Designing a minibinder against a histidine triad protein

This site on a histidine triad (HIT) protein poses a mixed chemical problem. A strand edge offers backbone hydrogen bonds, a neighboring helix presents greasy side chains, and charged groups flank both. A binder must repay the cost of stripping water from whatever polar groups it covers. All structures here are computed, as is every verdict on whether binding rises, falls or holds; nothing is measured.

Target: MTSKSAPSSDCLFCRIVRGEIPSTPLGQSDDTLIIQDIAPQAPFHALVIPRRHAADIGEFMKGETAPSELSDLFSTALALVEDRGIDRKGYRLVVNTGRDGGQTVGHLHFHLLAGRPMGWPPG

Starting 66-residue binder: SLEEAEERLRRLIEFMIRFFKERGYNIKLFVELPNLNPDNVSFVLELFLVRAPDPSDATVEVEIRR

Folding the sequences together gives this model.
């Protein structure tokens, strides 16, 4: 009964990136948007989102521009954590892939978590 | 394929380790592989990152759990 439309047209994060859904960026660049998670799991919890749509990291890395985009993504996140002094205290970057890896939105994103001691491994 | 997915994961891990180590971070990297079936490749990749007081002493630890 149900058919899937193209991921970018129905994608929550694409709509946010395009400005169809309002957001307040914590940081951004030409290729990256960082926003606060609305259900934070730590005192600081951001979503680091590449603007180019791909369902997961595996699909994203098939793109020829992926190396520069990942460098931009990590650099943008680093600028944010350095501005907030989080780099010295410690933070986590997490990517969940696939249903059994806990991915619930079909647009690649990294979780950035900080603000308290967190257990190892997370979960 | 599963082999291609594993290669892409390896390349991502190597990229992230190089990126953050070059910038003076201590890195603890955890990979959980809850599903390694060809039809459903799932994983969790997590990095715990903290700036090393002396960049020349920065460390890397990696753990993989199936």
């Amino acid at each position: 009964m149900t058919s899937k439309s193209a991921p970018s047209s129905d994608c929550l994060f694409c709509r946010i990136v395009r400005g169809e859904i309002p957001s307040t960026p914590l940081g951004q660049s030409d290729d990256t948007l960082i926003i606060q998670d609305i259900a934070p799991q730590a005192p600081f919890h951001a979503l680091v989102i590449p603007r180019r749509h791909a369902a997961d990291i595996g699909e994203f890395m098939k793109g020829e521009t992926a190396p520069s985009e990942l460098s931009d993504l990590f650099s943008t996140a680093l600028a944010l954590v350095e501005d907030r002094g989080i780099d010295r205290k410690g933070y986590r970057l997490v990517v969940n892939t696939g249903r059994d890896g806990g991915q619930t939105v079909g647009h690649l994103h990294f979780h950035l978590l900080a603000g308290r001691p967190m257990g190892w491994p997370p979960g | 394929s599963l082999e291609e997915a594993e290669e892409r994961l390896r390349r991502l891990i190597e990229f992230m380790i190089r990126f953050f180590k070059e910038r003076g971070y201590n890195i603890k990297l955890f990979v959980e592989l809850p599903n390694l079936n060809p039809d459903n490749v799932s994983f969790v990749l997590e990095l715990f990152l903290v700036r090393a007081p002396d960049p020349s002493d920065a460390t890397v630890e990696v753990e993989i759990r199936r």

Mutations are always in the binder, and three-letter names denote target residues unless marked otherwise. Initially, the binder's second strand pairs with the backbone of Tyr91, Leu93, Val95 and Thr97, while its helix covers Ile57, Met61, Phe74 and Leu78. Each mutant is built from and compared with the working design, the best so far.

As far as predicted binding goes, changing leucine 49 to lysine, valine 50 to alanine and arginine 51 to phenylalanine is strongly detrimental. The leucine rested against Tyr91 and Leu93, the valine against Gly90, and the arginine formed salt bridges with Glu82 and Asp87. The mutant cannot be placed reliably, so blaming a buried charge or lost ion pairs is only inference.

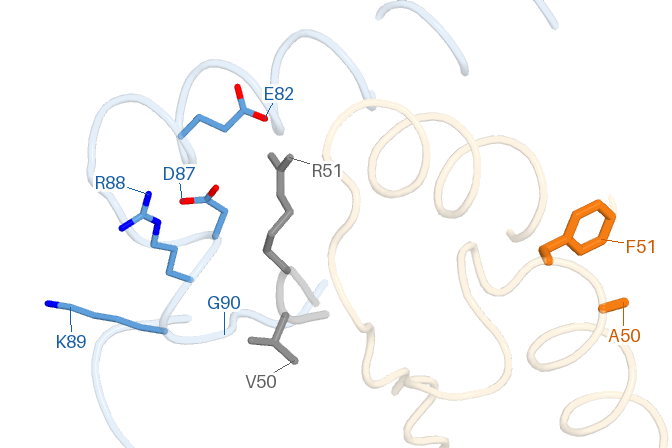
Arginine 51 to phenylalanine and valine 50 to alanine, overlaid on the earlier pose near Glu82, Asp87 and Gly90, with old side chains gray, new ones orange and target residues blue. Each close-up shows one of several predicted models, with close polar atoms joined by dashes; only those that persist from model to model count as bonds in the text.

For tyrosine 25 to asparagine, serine 42 to aspartate and leucine 49 to phenylalanine, the computed binding outlook is negative. Asparagine keeps the hydrogen bond to Tyr91 but loses the ring's packing against Leu78, Asp87 and Tyr91, a plausible cost. The other positions retain their contacts, though the aspartate brings negative charge near Asp100.

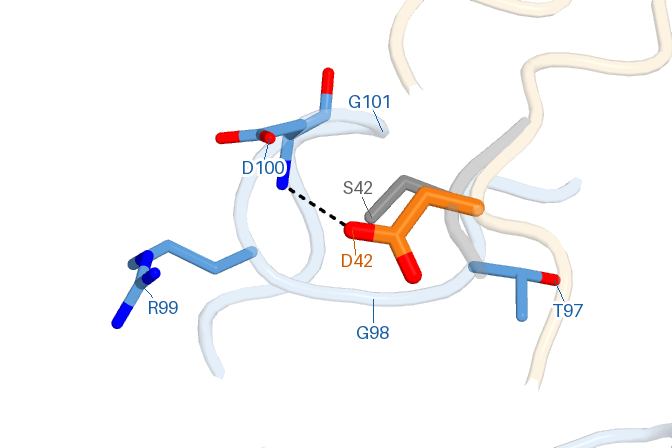
Serine 42 to aspartate, beside Gly98 and Asp100.

If you change valine 44 to threonine, phenylalanine 48 to aspartate and arginine 51 to lysine, predicted binding stays put. Threonine trades packing on Gly101 for hydrogen bonds to its backbone and Asn96, and aspartate pairs with Arg92 where phenylalanine merely packed. Lysine loses the bridges to Glu82 and Asp87, perhaps cancelling those gains. The starting sequence remains the working design.

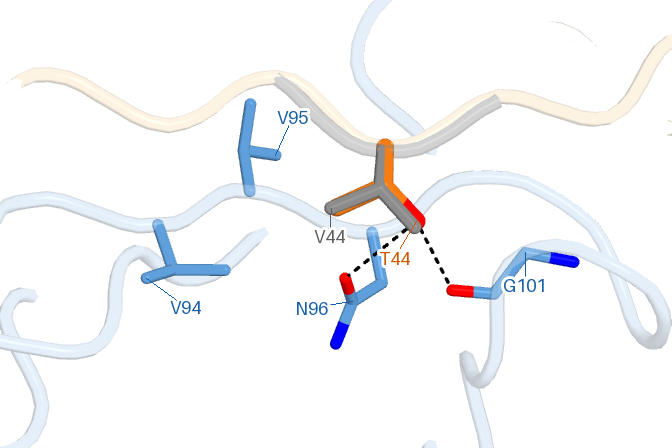
Valine 44 to threonine, near Asn96 and Gly101.

The expected effect on affinity of proline 34 to methionine, serine 42 to aspartate, glutamate 46 to valine and phenylalanine 48 to aspartate is beneficial. The salt bridge to Arg92 moves from position 46 to 48, leaving a nonpolar valine against Val94 and Pro122. Binder Asp42 adds a hydrogen bond to the Arg99 backbone, while methionine touches Asp100 as proline did. Credit cannot be divided, and all four enter the working design.

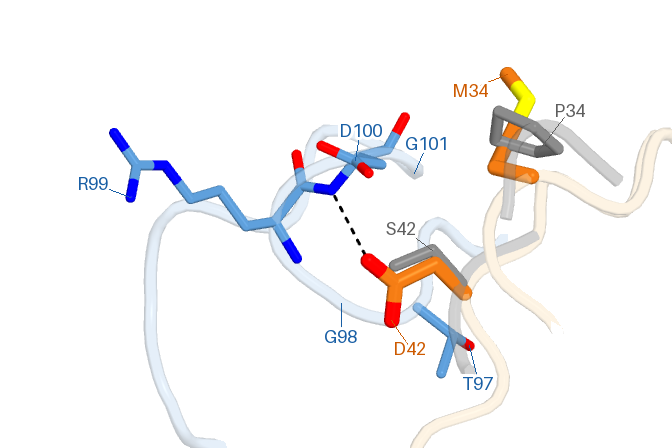
Serine 42 to aspartate and proline 34 to methionine, around Arg99 and Asp100.

After phenylalanine 15 to leucine, phenylalanine 19 to asparagine and phenylalanine 43 to tyrosine, the modelled interface is plausibly less stable. Leucine loses Ser71, asparagine loses Ser75 and Leu78, and tyrosine keeps the old contacts. Removing two rings and setting a polar amide against Phe74 probably suits this greasy helix poorly.

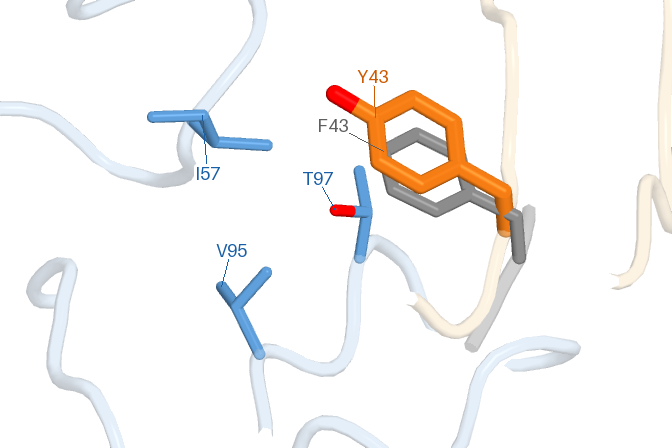
Phenylalanine 43 to tyrosine, near Ile57 and Thr97.

If lysine 28 to tyrosine, aspartate 42 to serine and valine 50 to isoleucine are introduced, the target is predicted to find an essentially unchanged partner. Position 28 leaves Trp120 and serine drops the hydrogen bonds to Arg99 and Asp100. Isoleucine may compensate by reaching beyond Gly90 to Arg88 and Lys89. None is kept.

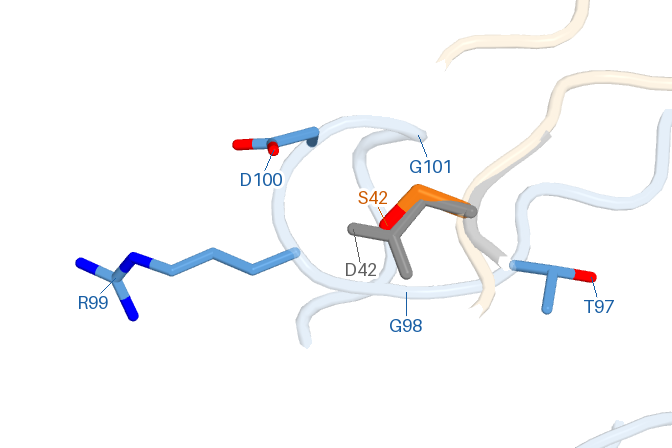
Aspartate 42 to serine, beside Arg99 and Asp100.

For predicted binding, changing phenylalanine 19, valine 46 and leucine 47 to methionine, with arginine 51 to lysine, is neutral. Position 19 gives up Ser75 and Leu78 but stays nonpolar against Phe74, which may explain the tolerance. Position 46 gains Trp120, 47 keeps its backbone bond, and lysine here preserves both salt bridges. The working design stands.

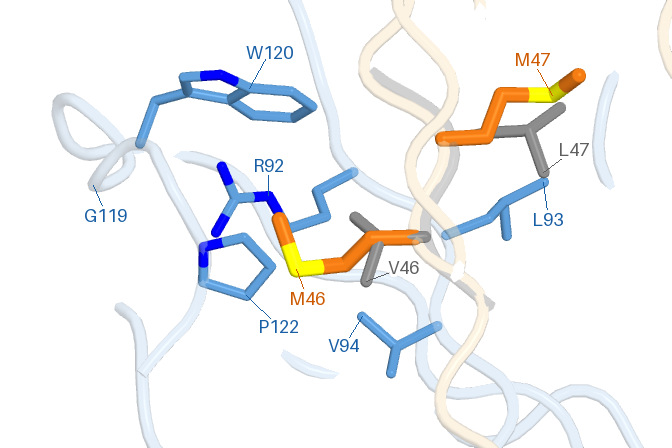
Valine 46 and leucine 47 to methionine, near Leu93, Val94 and Trp120.

With valine 44 to arginine, valine 46 to leucine, leucine 49 to glutamate and arginine 65 to lysine, the computed outlook is strongly negative. Glutamate hydrogen-bonds to Tyr91 but abandons Leu93, and dehydrating a carboxylate there is probably expensive. The new arginine only grazes Gly101 and its surroundings, position 46 keeps its partners, and 65 loses a faint touch on Pro121.

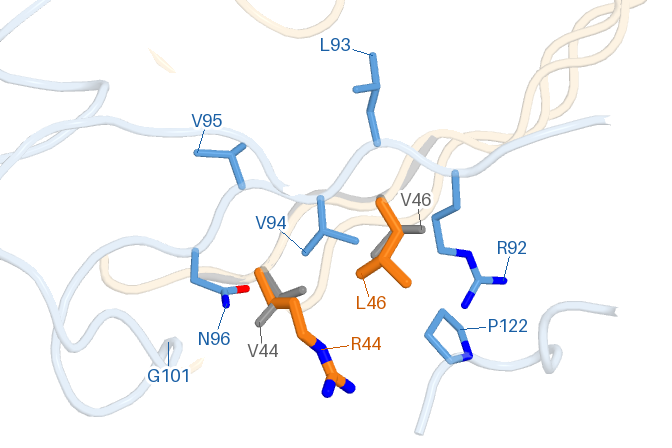
Valine 46 to leucine and valine 44 to arginine, near Val94, Asn96 and Pro122.

If you change arginine 8 to serine, methionine 34 to glutamine and valine 44 to threonine, modelled binding holds level. Serine touches Met61 instead of crowding Lys62 with like charge, glutamine stays on Asp100, and threonine again bonds to Asn96 and Gly101. Such bonds may only replace those made with water. None is carried forward.

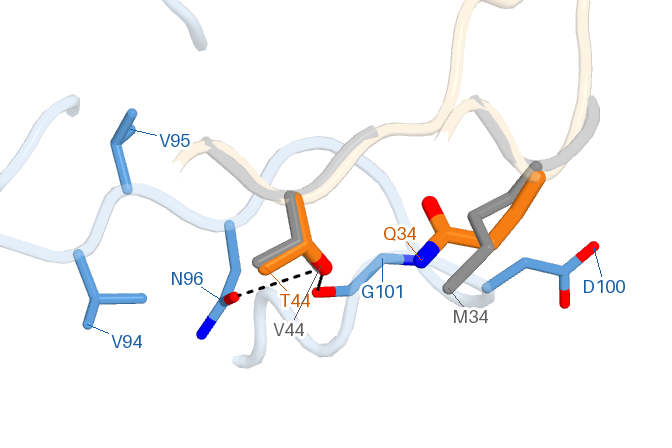
Valine 44 to threonine and methionine 34 to glutamine, near Asn96 and Asp100.

For lysine 28 to arginine, phenylalanine 43 to tyrosine and leucine 47 to alanine, no effect on affinity is expected. Arginine still lies against Trp120, and tyrosine against Ile57 and Thr97. Position 47 holds Leu93 through its backbone, so shortening the side chain plausibly costs little. The working design is unchanged.

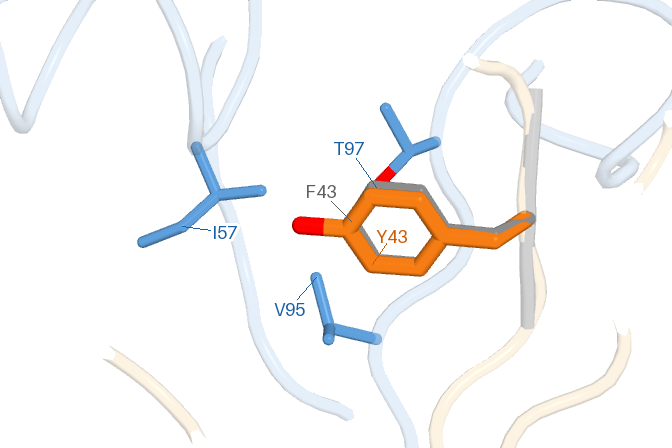
Phenylalanine 43 to tyrosine, beside Ile57, Val95 and Thr97.

After arginine 8 to tryptophan, phenylalanine 20 to isoleucine, tyrosine 25 to histidine and lysine 28 to tyrosine, the interface is predicted to be less stable. Isoleucine keeps Phe74 but loses Leu78 and Leu93, and histidine also leaves Leu78 while bonding to Glu82. Tryptophan's new packing around Ile57 and Met61 apparently cannot repay this; position 28 stays on Trp120.

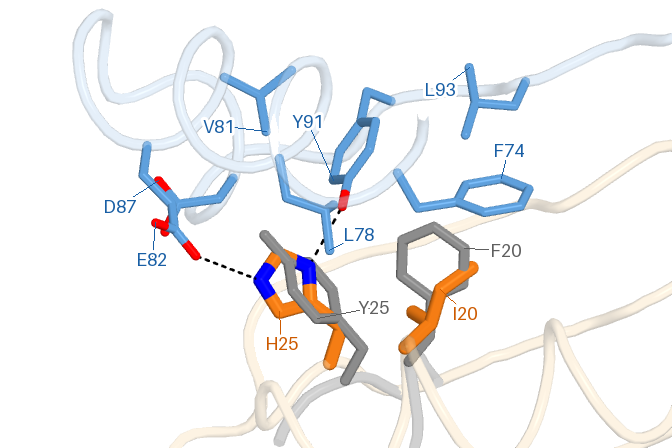
Tyrosine 25 to histidine and phenylalanine 20 to isoleucine, near Phe74, Leu78 and Tyr91.

With phenylalanine 20 to tryptophan, leucine 45 to phenylalanine and arginine 65 to tyrosine built in, the target is expected to find a far looser partner. Tryptophan adds Tyr91 and position 45 keeps Val95, while 65 slips off Pro121 and binder Phe19 loses Leu78. These contacts do not explain so large a drop, though crowding is possible.

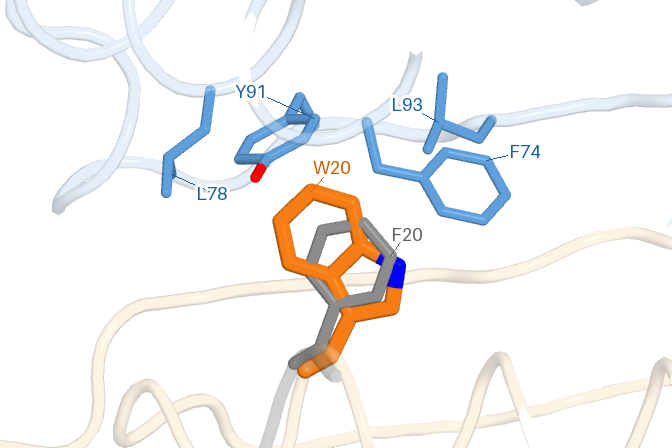
Phenylalanine 20 to tryptophan, among Phe74, Leu78, Tyr91 and Leu93.

As for computed binding, changing leucine 12 to tyrosine, phenylalanine 43 to tyrosine and arginine 51 to methionine is detrimental. Position 12 trades Met61 for Leu70 and Phe110, while 43 gains a hydrogen bond to Thr97 but leaves Ile57. Uncharged methionine cannot bridge to Glu82 or Asp87. Either the repacking or the missing charge could be responsible.

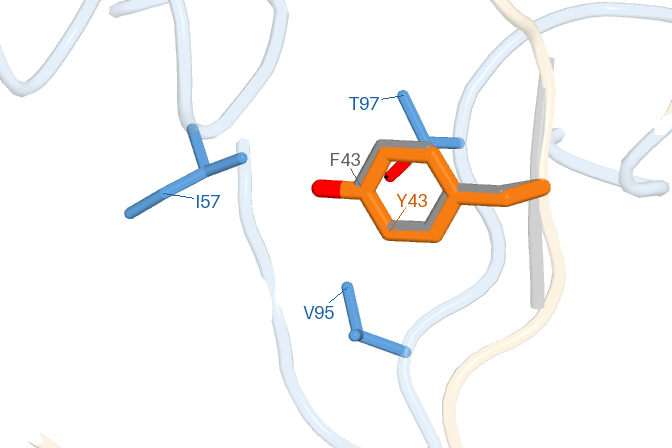
Phenylalanine 43 to tyrosine, with Ile57 and Thr97.

For lysine 28 to arginine, leucine 47 to alanine and arginine 51 to lysine, the predicted outlook is neutral. The Trp120 contact and Leu93 backbone bond survive, and lysine bridges to Glu82, though no longer to Asp87. Retaining positive charge may suffice. The working design stays.

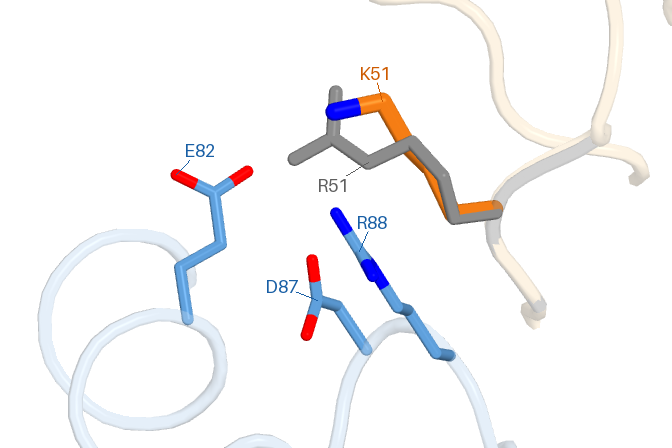
Arginine 51 to lysine, near Glu82, Asp87 and Arg88.

If you change lysine 28 to glutamate, aspartate 42 to proline, aspartate 48 to threonine and leucine 49 to valine, predicted binding goes down. Glutamate leaves Trp120, and proline loses the hydrogen bonds to Arg99 and Asp100. Threonine offers Arg92 a hydrogen bond in place of a salt bridge, and the shorter valine no longer reaches Leu93. Any of these losses could contribute.

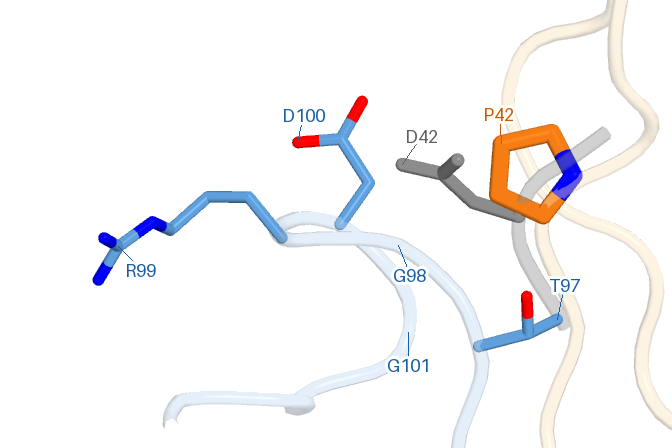
Aspartate 42 to proline, beside Gly98, Arg99 and Asp100.

The computed effect on affinity of lysine 28 to arginine, asparagine 35 to lysine and leucine 47 to alanine is beneficial. Positions 28 and 47 keep their contacts, while the new lysine reaches Asp100, where asparagine had no lasting partner. The other two mutations have appeared in neutral mutants, which suggests charge attraction at 35 without isolating it. All three join the working design.

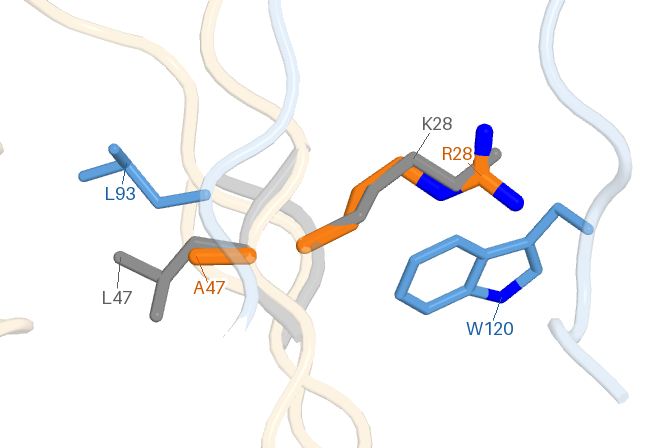
Leucine 47 to alanine and lysine 28 to arginine, near Leu93 and Trp120.

After arginine 11 to valine, valine 41 to serine and phenylalanine 43 to asparagine, the modelled interface is plausibly less stable. Asparagine keeps the backbone bond to Thr97 but loses the ring's packing against Ile57 and Thr97, a likely cost. Position 11 stays on Met61, serine gives up a faint contact with Thr97, and binder Lys35 slips off Asp100.

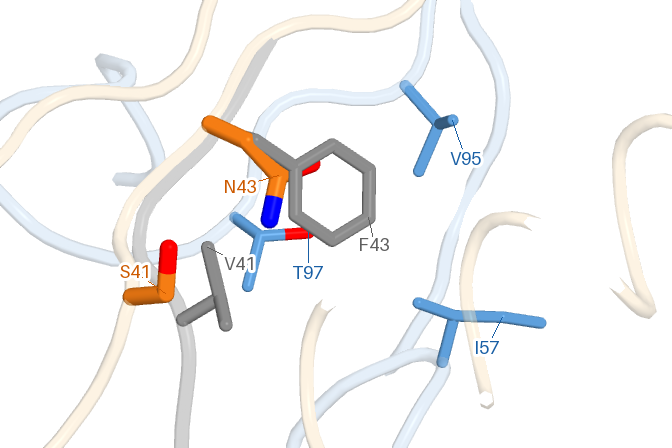
Phenylalanine 43 to asparagine and valine 41 to serine, near Ile57 and Thr97.

If leucine 12 to tyrosine, phenylalanine 43 to asparagine, leucine 45 to isoleucine and alanine 47 to tryptophan are introduced, the target is predicted to find a looser partner. Asparagine adds a hydrogen bond to Thr97 but again leaves Ile57. Tyrosine gains Val95 and Phe110, isoleucine keeps Val95, and tryptophan leans on Leu93. Meanwhile binder Phe15 loses Pro67 and Phe74, so the added bulk may displace existing packing. None is kept.

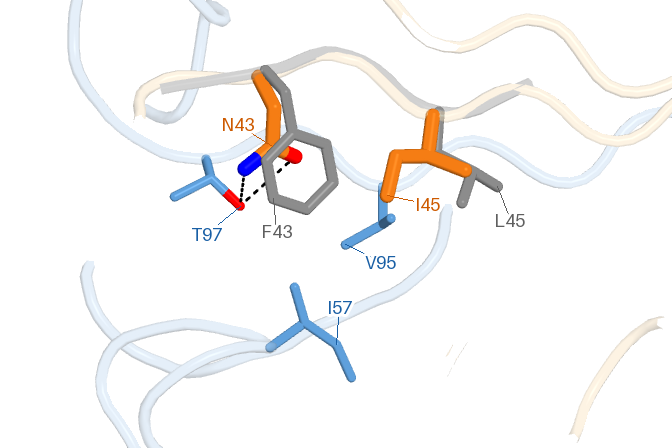
Phenylalanine 43 to asparagine and leucine 45 to isoleucine, near Ile57, Val95 and Thr97.

The best design overall is the last working design, predicted to bind far better than the start, with a confidently modelled interface. Its new binder residues are Arg28, Met34, Lys35, Asp42, Val46, Ala47 and Asp48.

Final binder: SLEEAEERLRRLIEFMIRFFKERGYNIRLFVELMKLNPDNVDFVLVADLVRAPDPSDATVEVEIRR

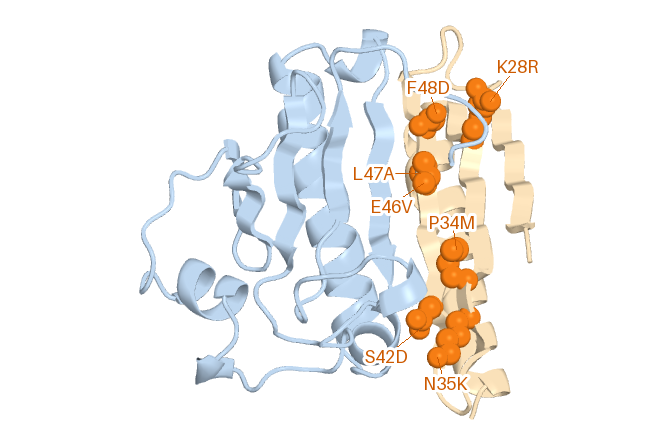
The final complex, with the target pale blue, the binder pale orange and the side chains that differ from the start as orange spheres.

The predictions favor a binder that pairs its backbone with the target's strand through positions 43, 45, 47 and 49 and covers the adjacent greasy surface. That means phenylalanine at 15 and 20 and a sizeable nonpolar residue at 19 against Phe74, tyrosine at 25 over Leu78, leucine at 12, 45 and 49, and an aromatic ring at 43 against Ile57. Alanine suffices at 47.

Around this core, the predictions favor complementary charge: aspartate at 48 for Arg92 alongside a nonpolar residue at 46, arginine or lysine at 51 for Glu82 and Asp87, and probably lysine at 35 near Asp100. Because the mutations come in groups, the warnings are inferences. Avoid charge at 49, small polar residues in place of the rings at 19, 25 and 43, an uncharged residue at 51, and extra bulk at 12, 20 and 45.